The target is the sensory transduction protein regX3 from Alphaproteobacteria, possibly a single domain of it: MLLARLRAQLRQHEQSEEAVFTIGPYTFRPSAKLLVDGKGSKIRLTEKETSILKFLYRAGEKVITREVLLHEVWGYNAGITTHTLETHIYRLRQKIERDPSNAQLLVTEGGGYKLVP

The starting binder is a nanobody (VHH): EVQLVESGGGVVQPGGSLRLSCAASGFAVSRSIMFWYRQAAGIERELIARIRGSGNIKYVDSVKGRFTISRDNSENTMYLQMNSLRAEDTGLYYCAAIVDLEERNVIALYWGQGTLVTVSS

Co-folded model of the target and the binder:
């Protein structure tokens, strides 16, 4: 059961471009690069912000190390640094956290990040 | 313990062939995303091929049609068949894997130590 669930999560990452996810108070539509809150307010995301959220969501609250995120979101890492990732995490928190200085959804942990939806 | 060990590097003439192996332990290659990278002297590592757990494969343009990535799940090993080798293919070749460390609740990237490929006339 556990292995089948992991395989399904990996397949879902590749094939669920039209999927709709729930992250805290938001409905997340990756294909539209969009978050919508309970009042209907829309938050636009960049391509990279969308990719980060999608990858973290599909990881099922596991910690994704910074190296994996850099690799998967930016591909091979010529010229891309952890500073680039940290800048994107900062901008995402400004968009989605009630208090960006005390993140509850996009959490730093163990050399990486996780999403607590 | 997760471990990746490359082998099969060597010296070949232009136009020649080599087959690299990446023997994995501590995880199943069939359930991992695995990569071949290469690094020429003075240059950053570059991705050359990727194989996903689903079997989906991608290559960079410079190796398409010449290199073939594959895996043998029963031997827990990934391969890179390199044909029509050119001088610019010279470098240190690494395998890498994204592994789900279930007991630590972490997804992490692991690297091998590399195997040297030299293409010279």
């Amino acid at each position: 059961m556990l292995l089948a669930r992991l395989r399904a999560q990996l397949r879902q990452h590749e094939q669920s471009e039209e999927a709709v996810f729930t992250i805290g108070p938001y409905t997340f539509r990756p294909s539209a690069k969009l978050l919508v809150d309970g009042k209907g307010s829309k938050i636009r995301l960049t391509e990279k912000e969308t990719s980060i959220l999608k990858f973290l969501y599909r990881a099922g609250e596991k910690v994704i190390t910074r190296e994996v995120l850099l690799h998967e979101v930016w591909g091979y890492n010529a010229g891309i640094t952890t500073h680039t990732l940290e800048t994107h995490i900062y901008r995402l928190r400004q968009k989605i956290e009630r208090d960006p200085s005390n993140a509850q959804l996009l959490v730093t942990e163990g050399g990486g990040y996780k999403l607590v939806p | 313990e997760v471990q990746l060990v490359e082998s099969g590097g060597g010296v070949v003439q232009p136009g020649g062939s080599l087959r690299l192996s990446c023997a994995a332990s501590g995880f199943a290659v069939s359930r991992s995303i695995m990569f071949w990278y290469r690094q020429a002297a003075g240059i950053e590592r570059e991705l050359i091929a990727r194989i996903r757990g689903s079997g989906n494969i991608k290559y960079v343009d410079s190796v398409k049609g010449r290199f073939t990535i594959s895996r043998d799940n029963s031997e827990n090993t990934m391969y890179l068949q390199m044909n029509s080798l050119r001088a610019e293919d010279t470098g240190l070749y690494y395998c890498a894997a994204i592994v789900d460390l279930e007991e630590r609740n972490v997804i992490a990237l692991y690297w091998g130590q590399g195997t040297l490929v030299t293409v010279s006339s």

The site combines a target strand (V63, I64 and T65), the loop residue K62 just before it, and a helix carrying E67, V68, H71 and E72. The binder's CDR3 pairs with the strand through backbone hydrogen bonds, while its F35, Y37, I98, L109 and W111 meet the helix. Residues are numbered sequentially along each chain, not by an antibody scheme.

All structures and binding outcomes here are predicted by computation, and none has been measured. Each candidate is a mutated copy of the reference, the best design up to that point, and is compared with it.

## Candidate 1: A108G

Q: The binder's A108, in CDR3, only grazes target T65 and V68. What happens when A108G removes its methyl group?

A: Predicted binding is weaker, and the starting design remains the reference. Glycine grazes the same residues, so contacts do not explain the drop. A more flexible backbone may be harder to hold in the bound shape.

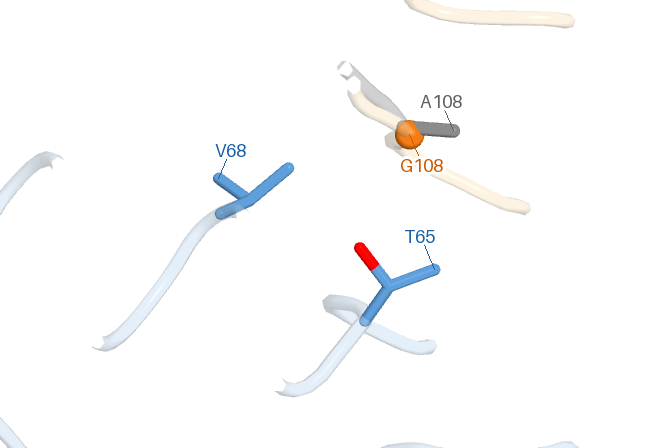
A108G beside target T65 and V68, with the old side chain in gray, the new one in orange and target residues in blue. Dashes in these pictures mark polar contacts in a single prediction; only those that persist from model to model count as bonds in the text.

## Candidate 2: I33K

Q: In CDR1, I33 makes no lasting contact with the target. How does a positive charge, I33K, fare here?

A: This candidate ranks higher and becomes the reference. K33 forms a salt bridge with target E72. The long lysine probably helps by reaching an acidic helix residue that isoleucine does not engage.

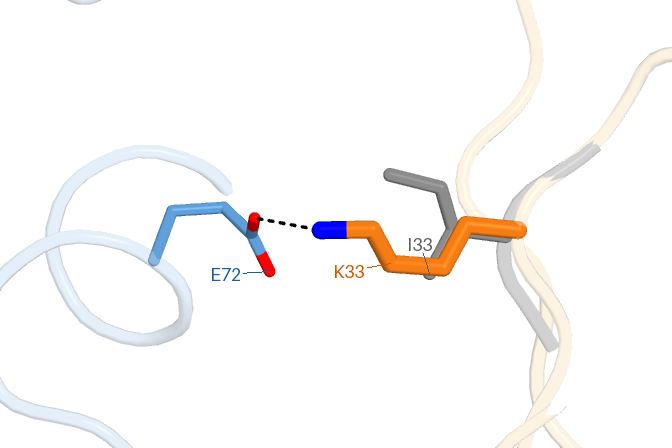
I33K shown with target E72.

## Candidate 3: L109N

Q: L109 in CDR3 rests against target E67 and H71. What follows from L109N, which brings a polar side chain of similar size?

A: Predicted binding is far weaker, so leucine stays. N109 hydrogen-bonds to E67 and lies against E67 and V68, but no longer against H71. Target H71 also loses its packing with binder F35 and its hydrogen bond with binder Y37. The new polar bond seems a poor trade for the nonpolar fit along the helix.

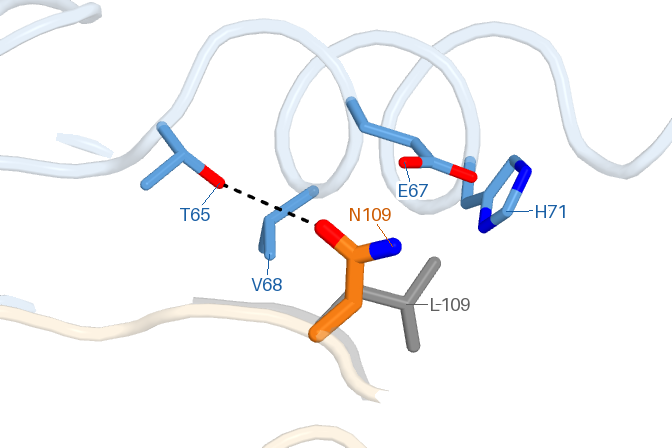
L109N among target T65, E67, V68 and H71.

## Candidate 4: V106I

Q: V106 in CDR3 lightly brushes V63 and T65 on the target strand. Does the extra carbon of V106I matter?

A: The ranking is essentially unchanged, and the reference keeps valine. I106 sits more closely against both strand residues, but this added contact apparently brings little net benefit.

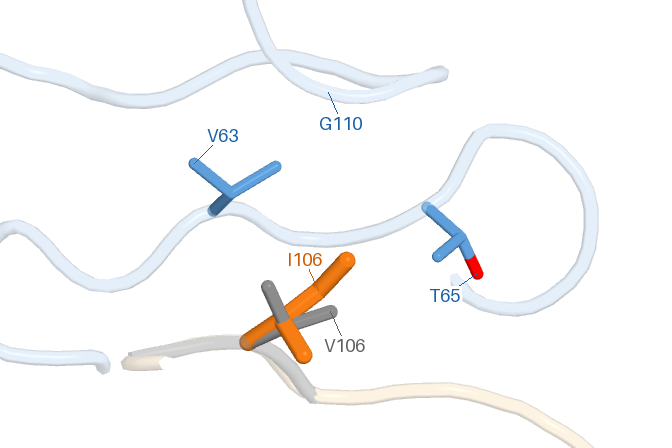
V106I with target V63, T65 and G110.

## Candidate 5: L109G

Q: L109G removes the binder side chain that lies against target E67 and H71. How does the candidate compare?

A: It ranks lower and is set aside. G109 makes only glancing contact with target T65, E67 and V68, so lost packing is the likely cost. The drop is smaller than with asparagine, suggesting that an ill-suited polar group can cost more here than an empty space.

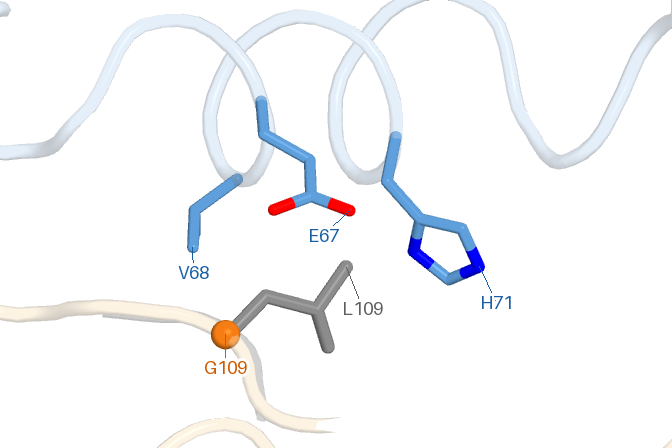
L109G facing target E67, V68 and H71.

## Candidate 6: I107G

Q: The side chain of CDR3 residue I107 nestles against target K62, I64 and V68, while its backbone hydrogen-bonds to V63 and T65. What does I107G do?

A: The candidate ranks far lower, and I107 is retained. The prediction settles on no reliable binding arrangement, so new contacts cannot be described. Glycine could in principle make the same backbone bonds, which suggests that the pairing needs a side chain to anchor it and favor an extended shape.

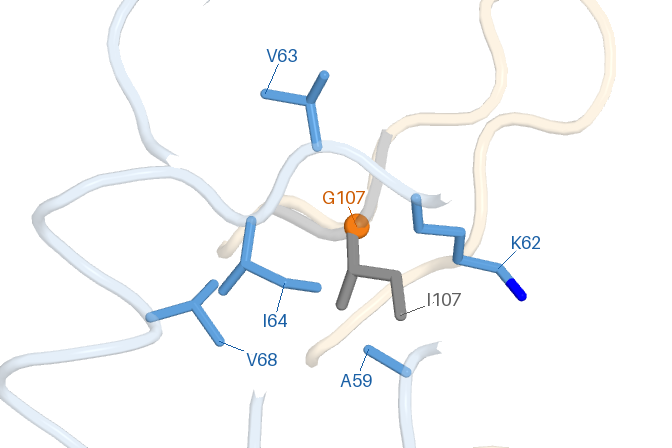
I107G with target A59, K62, V63, I64 and V68.

## Candidate 7: V106N

Q: Binder V106 has only a light touch on target V63 and T65. What is the effect of making it polar with V106N?

A: Predicted binding becomes much weaker, and the mutation is dropped. N106 lies against V63, and binder I107 gains contact with target A59, neither of which explains the loss. One possibility is that valine and isoleucine, both branched near the backbone, support the strand shape of CDR3 better than asparagine does.

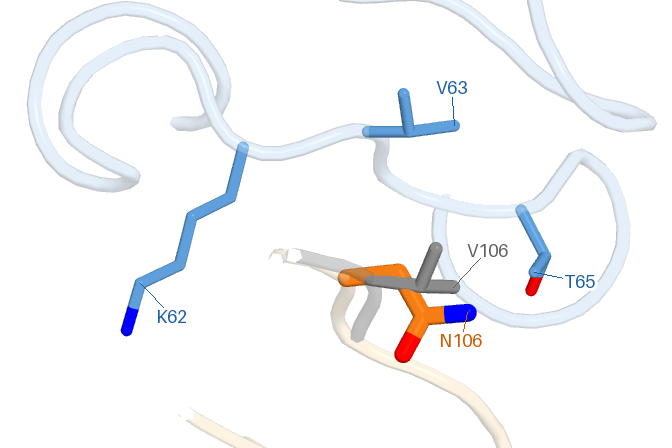
V106N near target K62, V63 and T65.

## Candidate 8: L109H

Q: L109H puts a polar ring where the binder's leucine meets target E67 and H71. Where does this candidate rank?

A: Far lower, leaving the reference as it is. H109 still touches both residues, but binder F35 loses contact with target H71, and binder I98 with target E72. The ring's shape and polarity appear to disturb the neighboring packing on the helix.

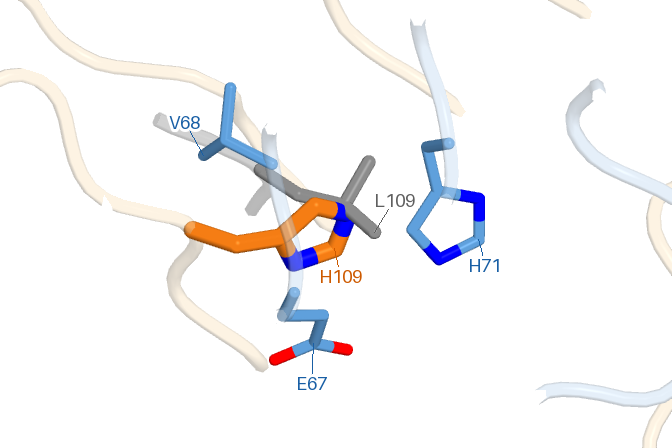
L109H alongside target E67, V68 and H71.

## Candidate 9: K33D

Q: Binder K33 forms a salt bridge with target E72. What happens when K33D reverses its charge?

A: Predicted binding is about the same, and lysine stays in the reference. D33 sits near the like-charged E72, which is normally unfavorable. However, binder R52 now forms a salt bridge with E72, and binder W111 gains contact with target Y76. These adjustments may offset the loss.

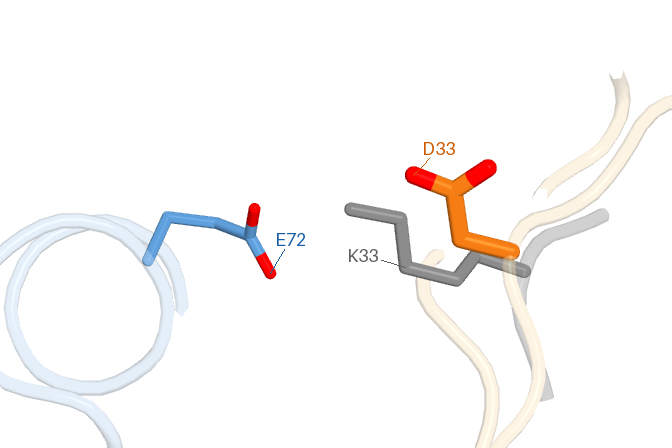
K33D next to target E72.

## Candidate 10: I98A

Q: I98 in CDR3 leans on V68 and E72 of the target helix. How does shortening it with I98A affect the design?

A: Predicted binding is far weaker, so I98 is kept. No dependable model of the complex emerges. Alanine probably cannot cover the nonpolar V68 and the carbon stem of E72, leaving a gap at an important part of the interface.

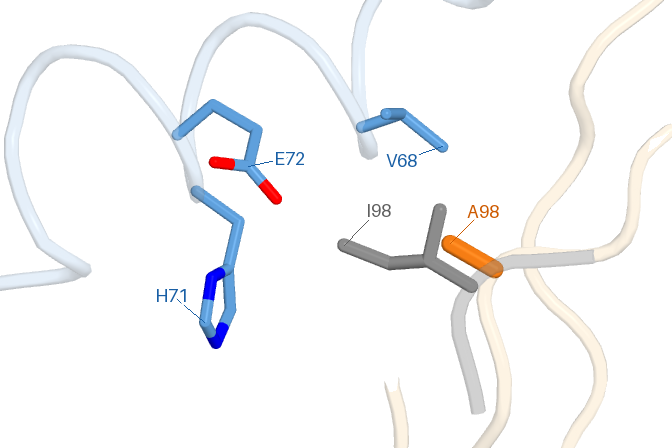
I98A with target V68, H71 and E72.

## Candidate 11: I107F

Q: Binder I107 fits against target K62, I64 and V68 and pairs with the strand backbone. What comes of the larger, aromatic side chain in I107F?

A: The candidate ranks lower and is not carried forward. F107 keeps the pairing and the K62 and I64 contacts, adds a backbone hydrogen bond to target T65, and reaches target A59 while giving up V68. Binder V106 also settles onto target V63. Despite these gains, isoleucine's compact, branched shape seems to suit the space between strand and helix better.

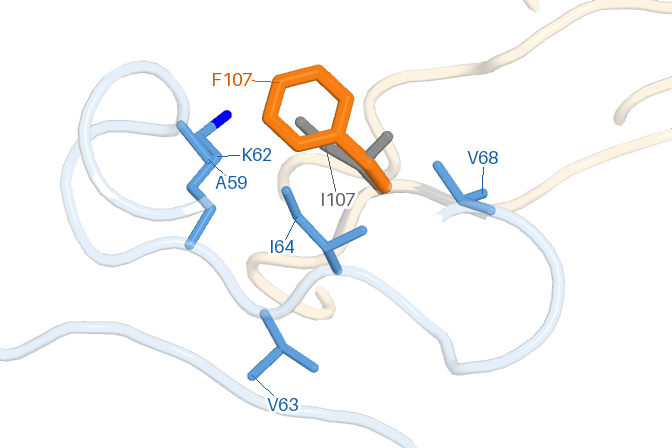
I107F amid target A59, K62, V63, I64 and V68.

## Candidate 12: L109I

Q: L109I moves the branch point of the binder side chain that contacts target E67 and H71. Does predicted binding respond?

A: It holds roughly level, and the reference keeps leucine. I109 preserves both contacts and adds target V68, while binder W111 meets target Y76. The position seems to accept either shape as long as the side chain is nonpolar and of this size.

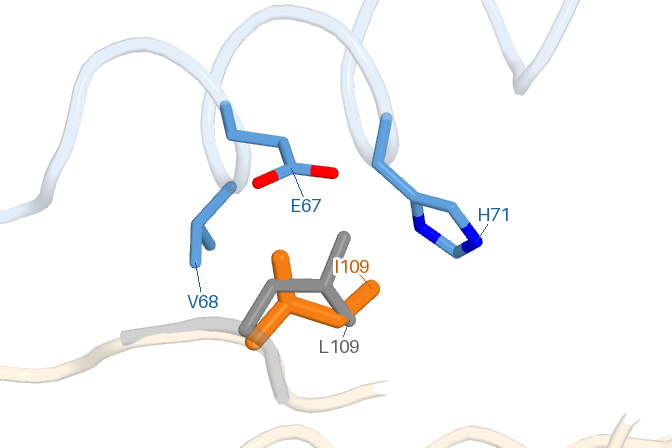
L109I against target E67, V68 and H71.

## Candidate 13: D100N

Q: D100 in CDR3 lies against target K62 and forms a salt bridge with it. What does neutralizing it with D100N do?

A: The candidate ranks about even with the reference and is not adopted. N100 stays against K62 without the salt bridge. The charge pair evidently adds little, perhaps because water competes for both partners.

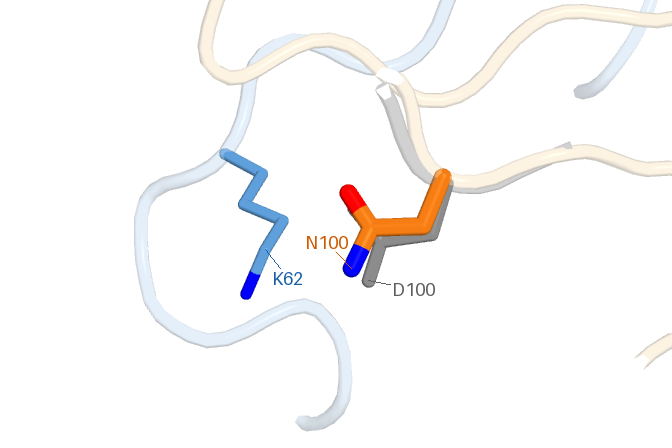
D100N beside target K62.

## Candidate 14: K33T

Q: K33T replaces the binder lysine that pairs with target E72 by a short, uncharged residue. What is the result?

A: Predicted binding is weaker, so K33 remains. T33 hardly reaches E72, and binder R52 forms a salt bridge with it instead. Losing the lysine's reach is a plausible cost. Yet R52 steps in for K33D too, so that bridge alone cannot explain why aspartate is tolerated and threonine is not.

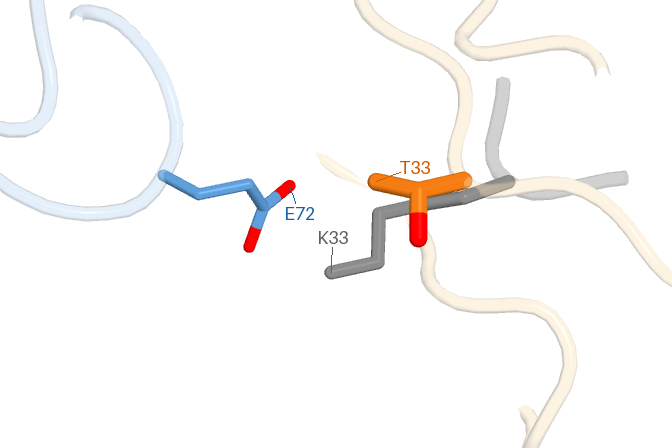
K33T shown with target E72.

## Candidate 15: A108P

Q: Binder A108 skims target T65 and V68. How does the design respond when A108P constrains its backbone?

A: It ranks lower, and alanine stays. P108 skims the same residues, but nearby contacts change. The backbones of binder L101 and R104 hydrogen-bond to target K62, binder N105 stops packing against K62, and binder V106 meets target V63. Proline may force CDR3 into a less favorable shape that the new bonds do not repay.

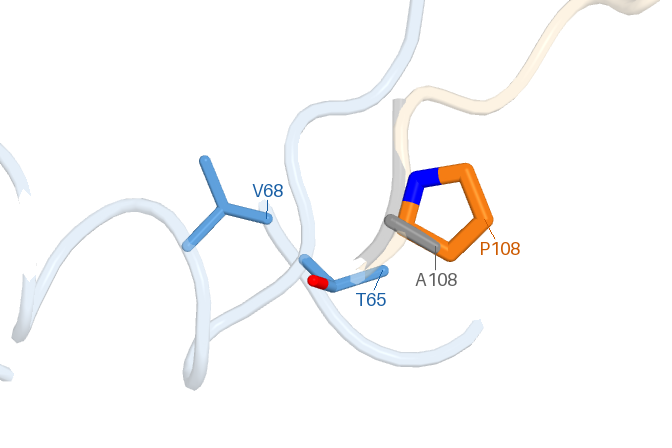
A108P near target T65 and V68.

## Candidate 16: L109T

Q: L109T places a small, branched side chain with a hydroxyl where the binder's leucine spans target E67 and H71. How does it fare?

A: This candidate ranks far lower and is discarded. T109 retains only the E67 contact. Threonine, asparagine and histidine all cost more than glycine, while isoleucine is tolerated, which points to a spot that favors hydrocarbon and penalizes polar groups.

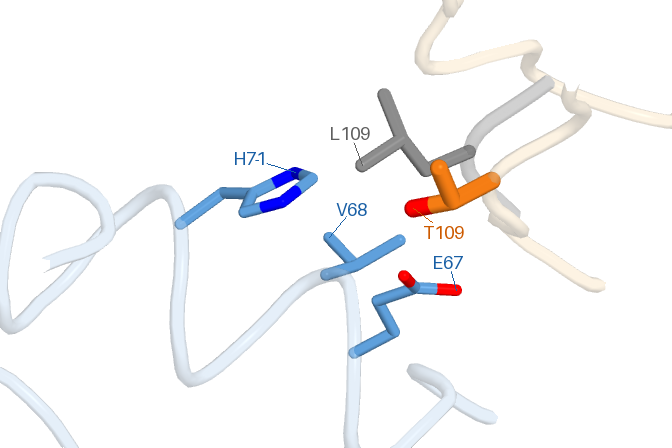
L109T with target E67, V68 and H71.

## Candidate 17: D100Y

Q: Binder D100 both touches target K62 and pairs with its charge. What happens with the large, neutral ring of D100Y?

A: Predicted binding is stronger, making I33K+D100Y the reference. Y100 lies against K62 with no salt bridge. Nearby, binder N105 gains a hydrogen bond to the backbone of target E61, binder V106 closes onto target V63, and the binder's I107 backbone adds a bond to target T65. The ring probably covers the long lysine side chain better than aspartate or asparagine can, and may help seat CDR3 along the strand.

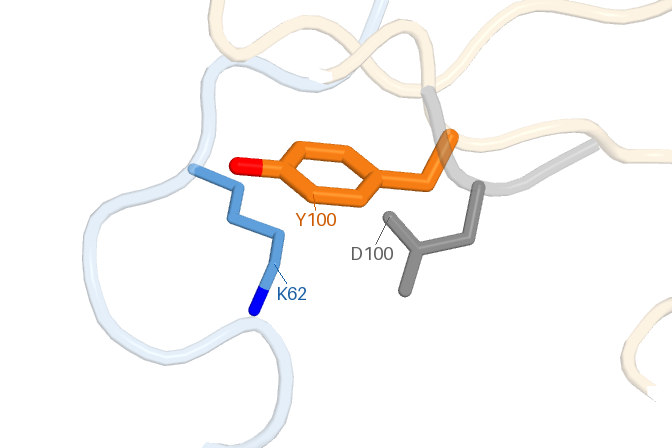
D100Y next to target K62.

## Candidate 18: N56S

Q: N56 in CDR2 has no persistent contact with the target. Does the smaller side chain of N56S make a difference?

A: The ranking barely moves, and the reference keeps asparagine. S56 likewise finds no lasting partner, as expected of a position outside the interface.

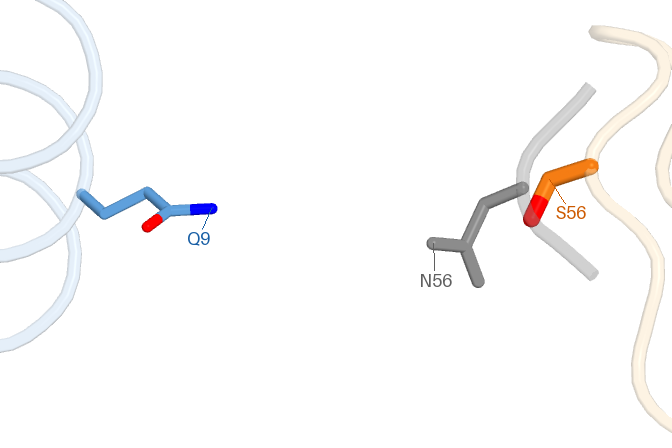
N56S shown with target Q9.

## Candidate 19: A108P

Q: With Y100 in the reference, binder A108 still only grazes target T65 and V68. What does A108P do in this setting?

A: Predicted binding is weaker, and the reference stands. P108 keeps those light contacts, but the binder shifts on the target. Its Y100 leaves target K62 to touch target F55 and hydrogen-bond to target E72, and its V60 meets target Y76. Binder N105 loses its hold on target E61 and K62. Since glycine and proline both rank below alanine, backbone geometry is the likely issue.

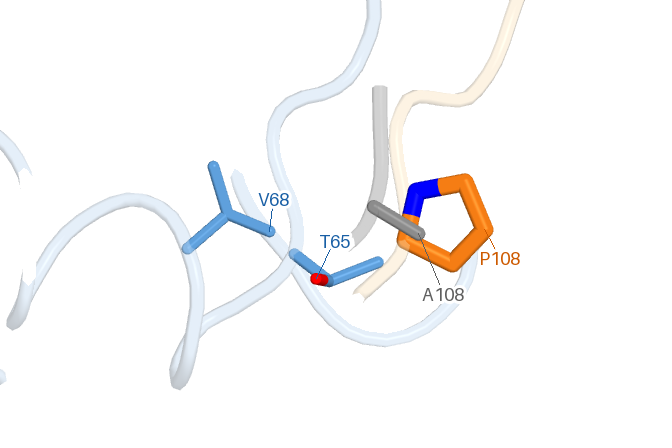
A108P in the Y100 background, with target T65 and V68.

## The final design

The best design is I33K+D100Y: EVQLVESGGGVVQPGGSLRLSCAASGFAVSRSKMFWYRQAAGIERELIARIRGSGNIKYVDSVKGRFTISRDNSENTMYLQMNSLRAEDTGLYYCAAIVYLEERNVIALYWGQGTLVTVSS

It ranks far higher than the starting nanobody, and its interface is predicted with confidence.

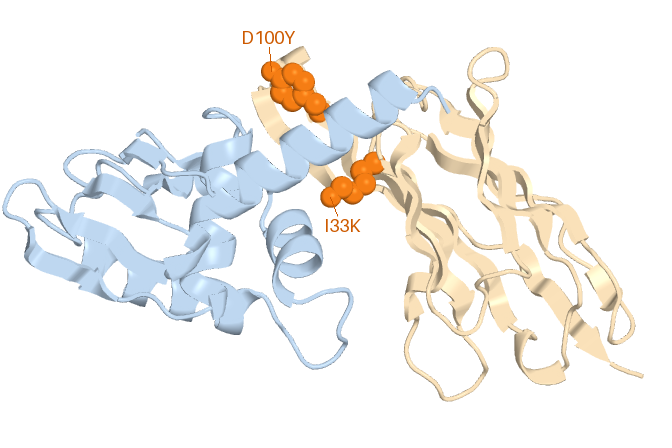
The whole final complex, with the target in pale blue, the binder in pale orange and the side chains changed by I33K+D100Y as orange spheres.

## What this target wants

The predictions favor a CDR3 that pairs its backbone with target V63 and T65 and lays branched, nonpolar side chains on the strand and helix. Binder I98 and I107 appear to be anchors, since cutting either back leaves no reliable complex, and phenylalanine at 107 also ranks lower. Position 109 does best with leucine or isoleucine, 106 with valine or isoleucine, and 108 with alanine.

Around this core, the predictions favor tyrosine at binder position 100 against target K62, and lysine at 33 near target E72, although aspartate at 33 ranks about the same. Charge matching alone is therefore a poor guide. In the final model, binder F35 and Y37 hold target H71, binder W111 bonds to target E67, and binder Y37, R45 and W111 surround target Y76, though no candidate tests these binder positions.

The changes to avoid, judging by predicted binding, are polar residues at binder positions 106 and 109, truncation at 98, 107 or 109, threonine in place of K33, and glycine or proline at 108.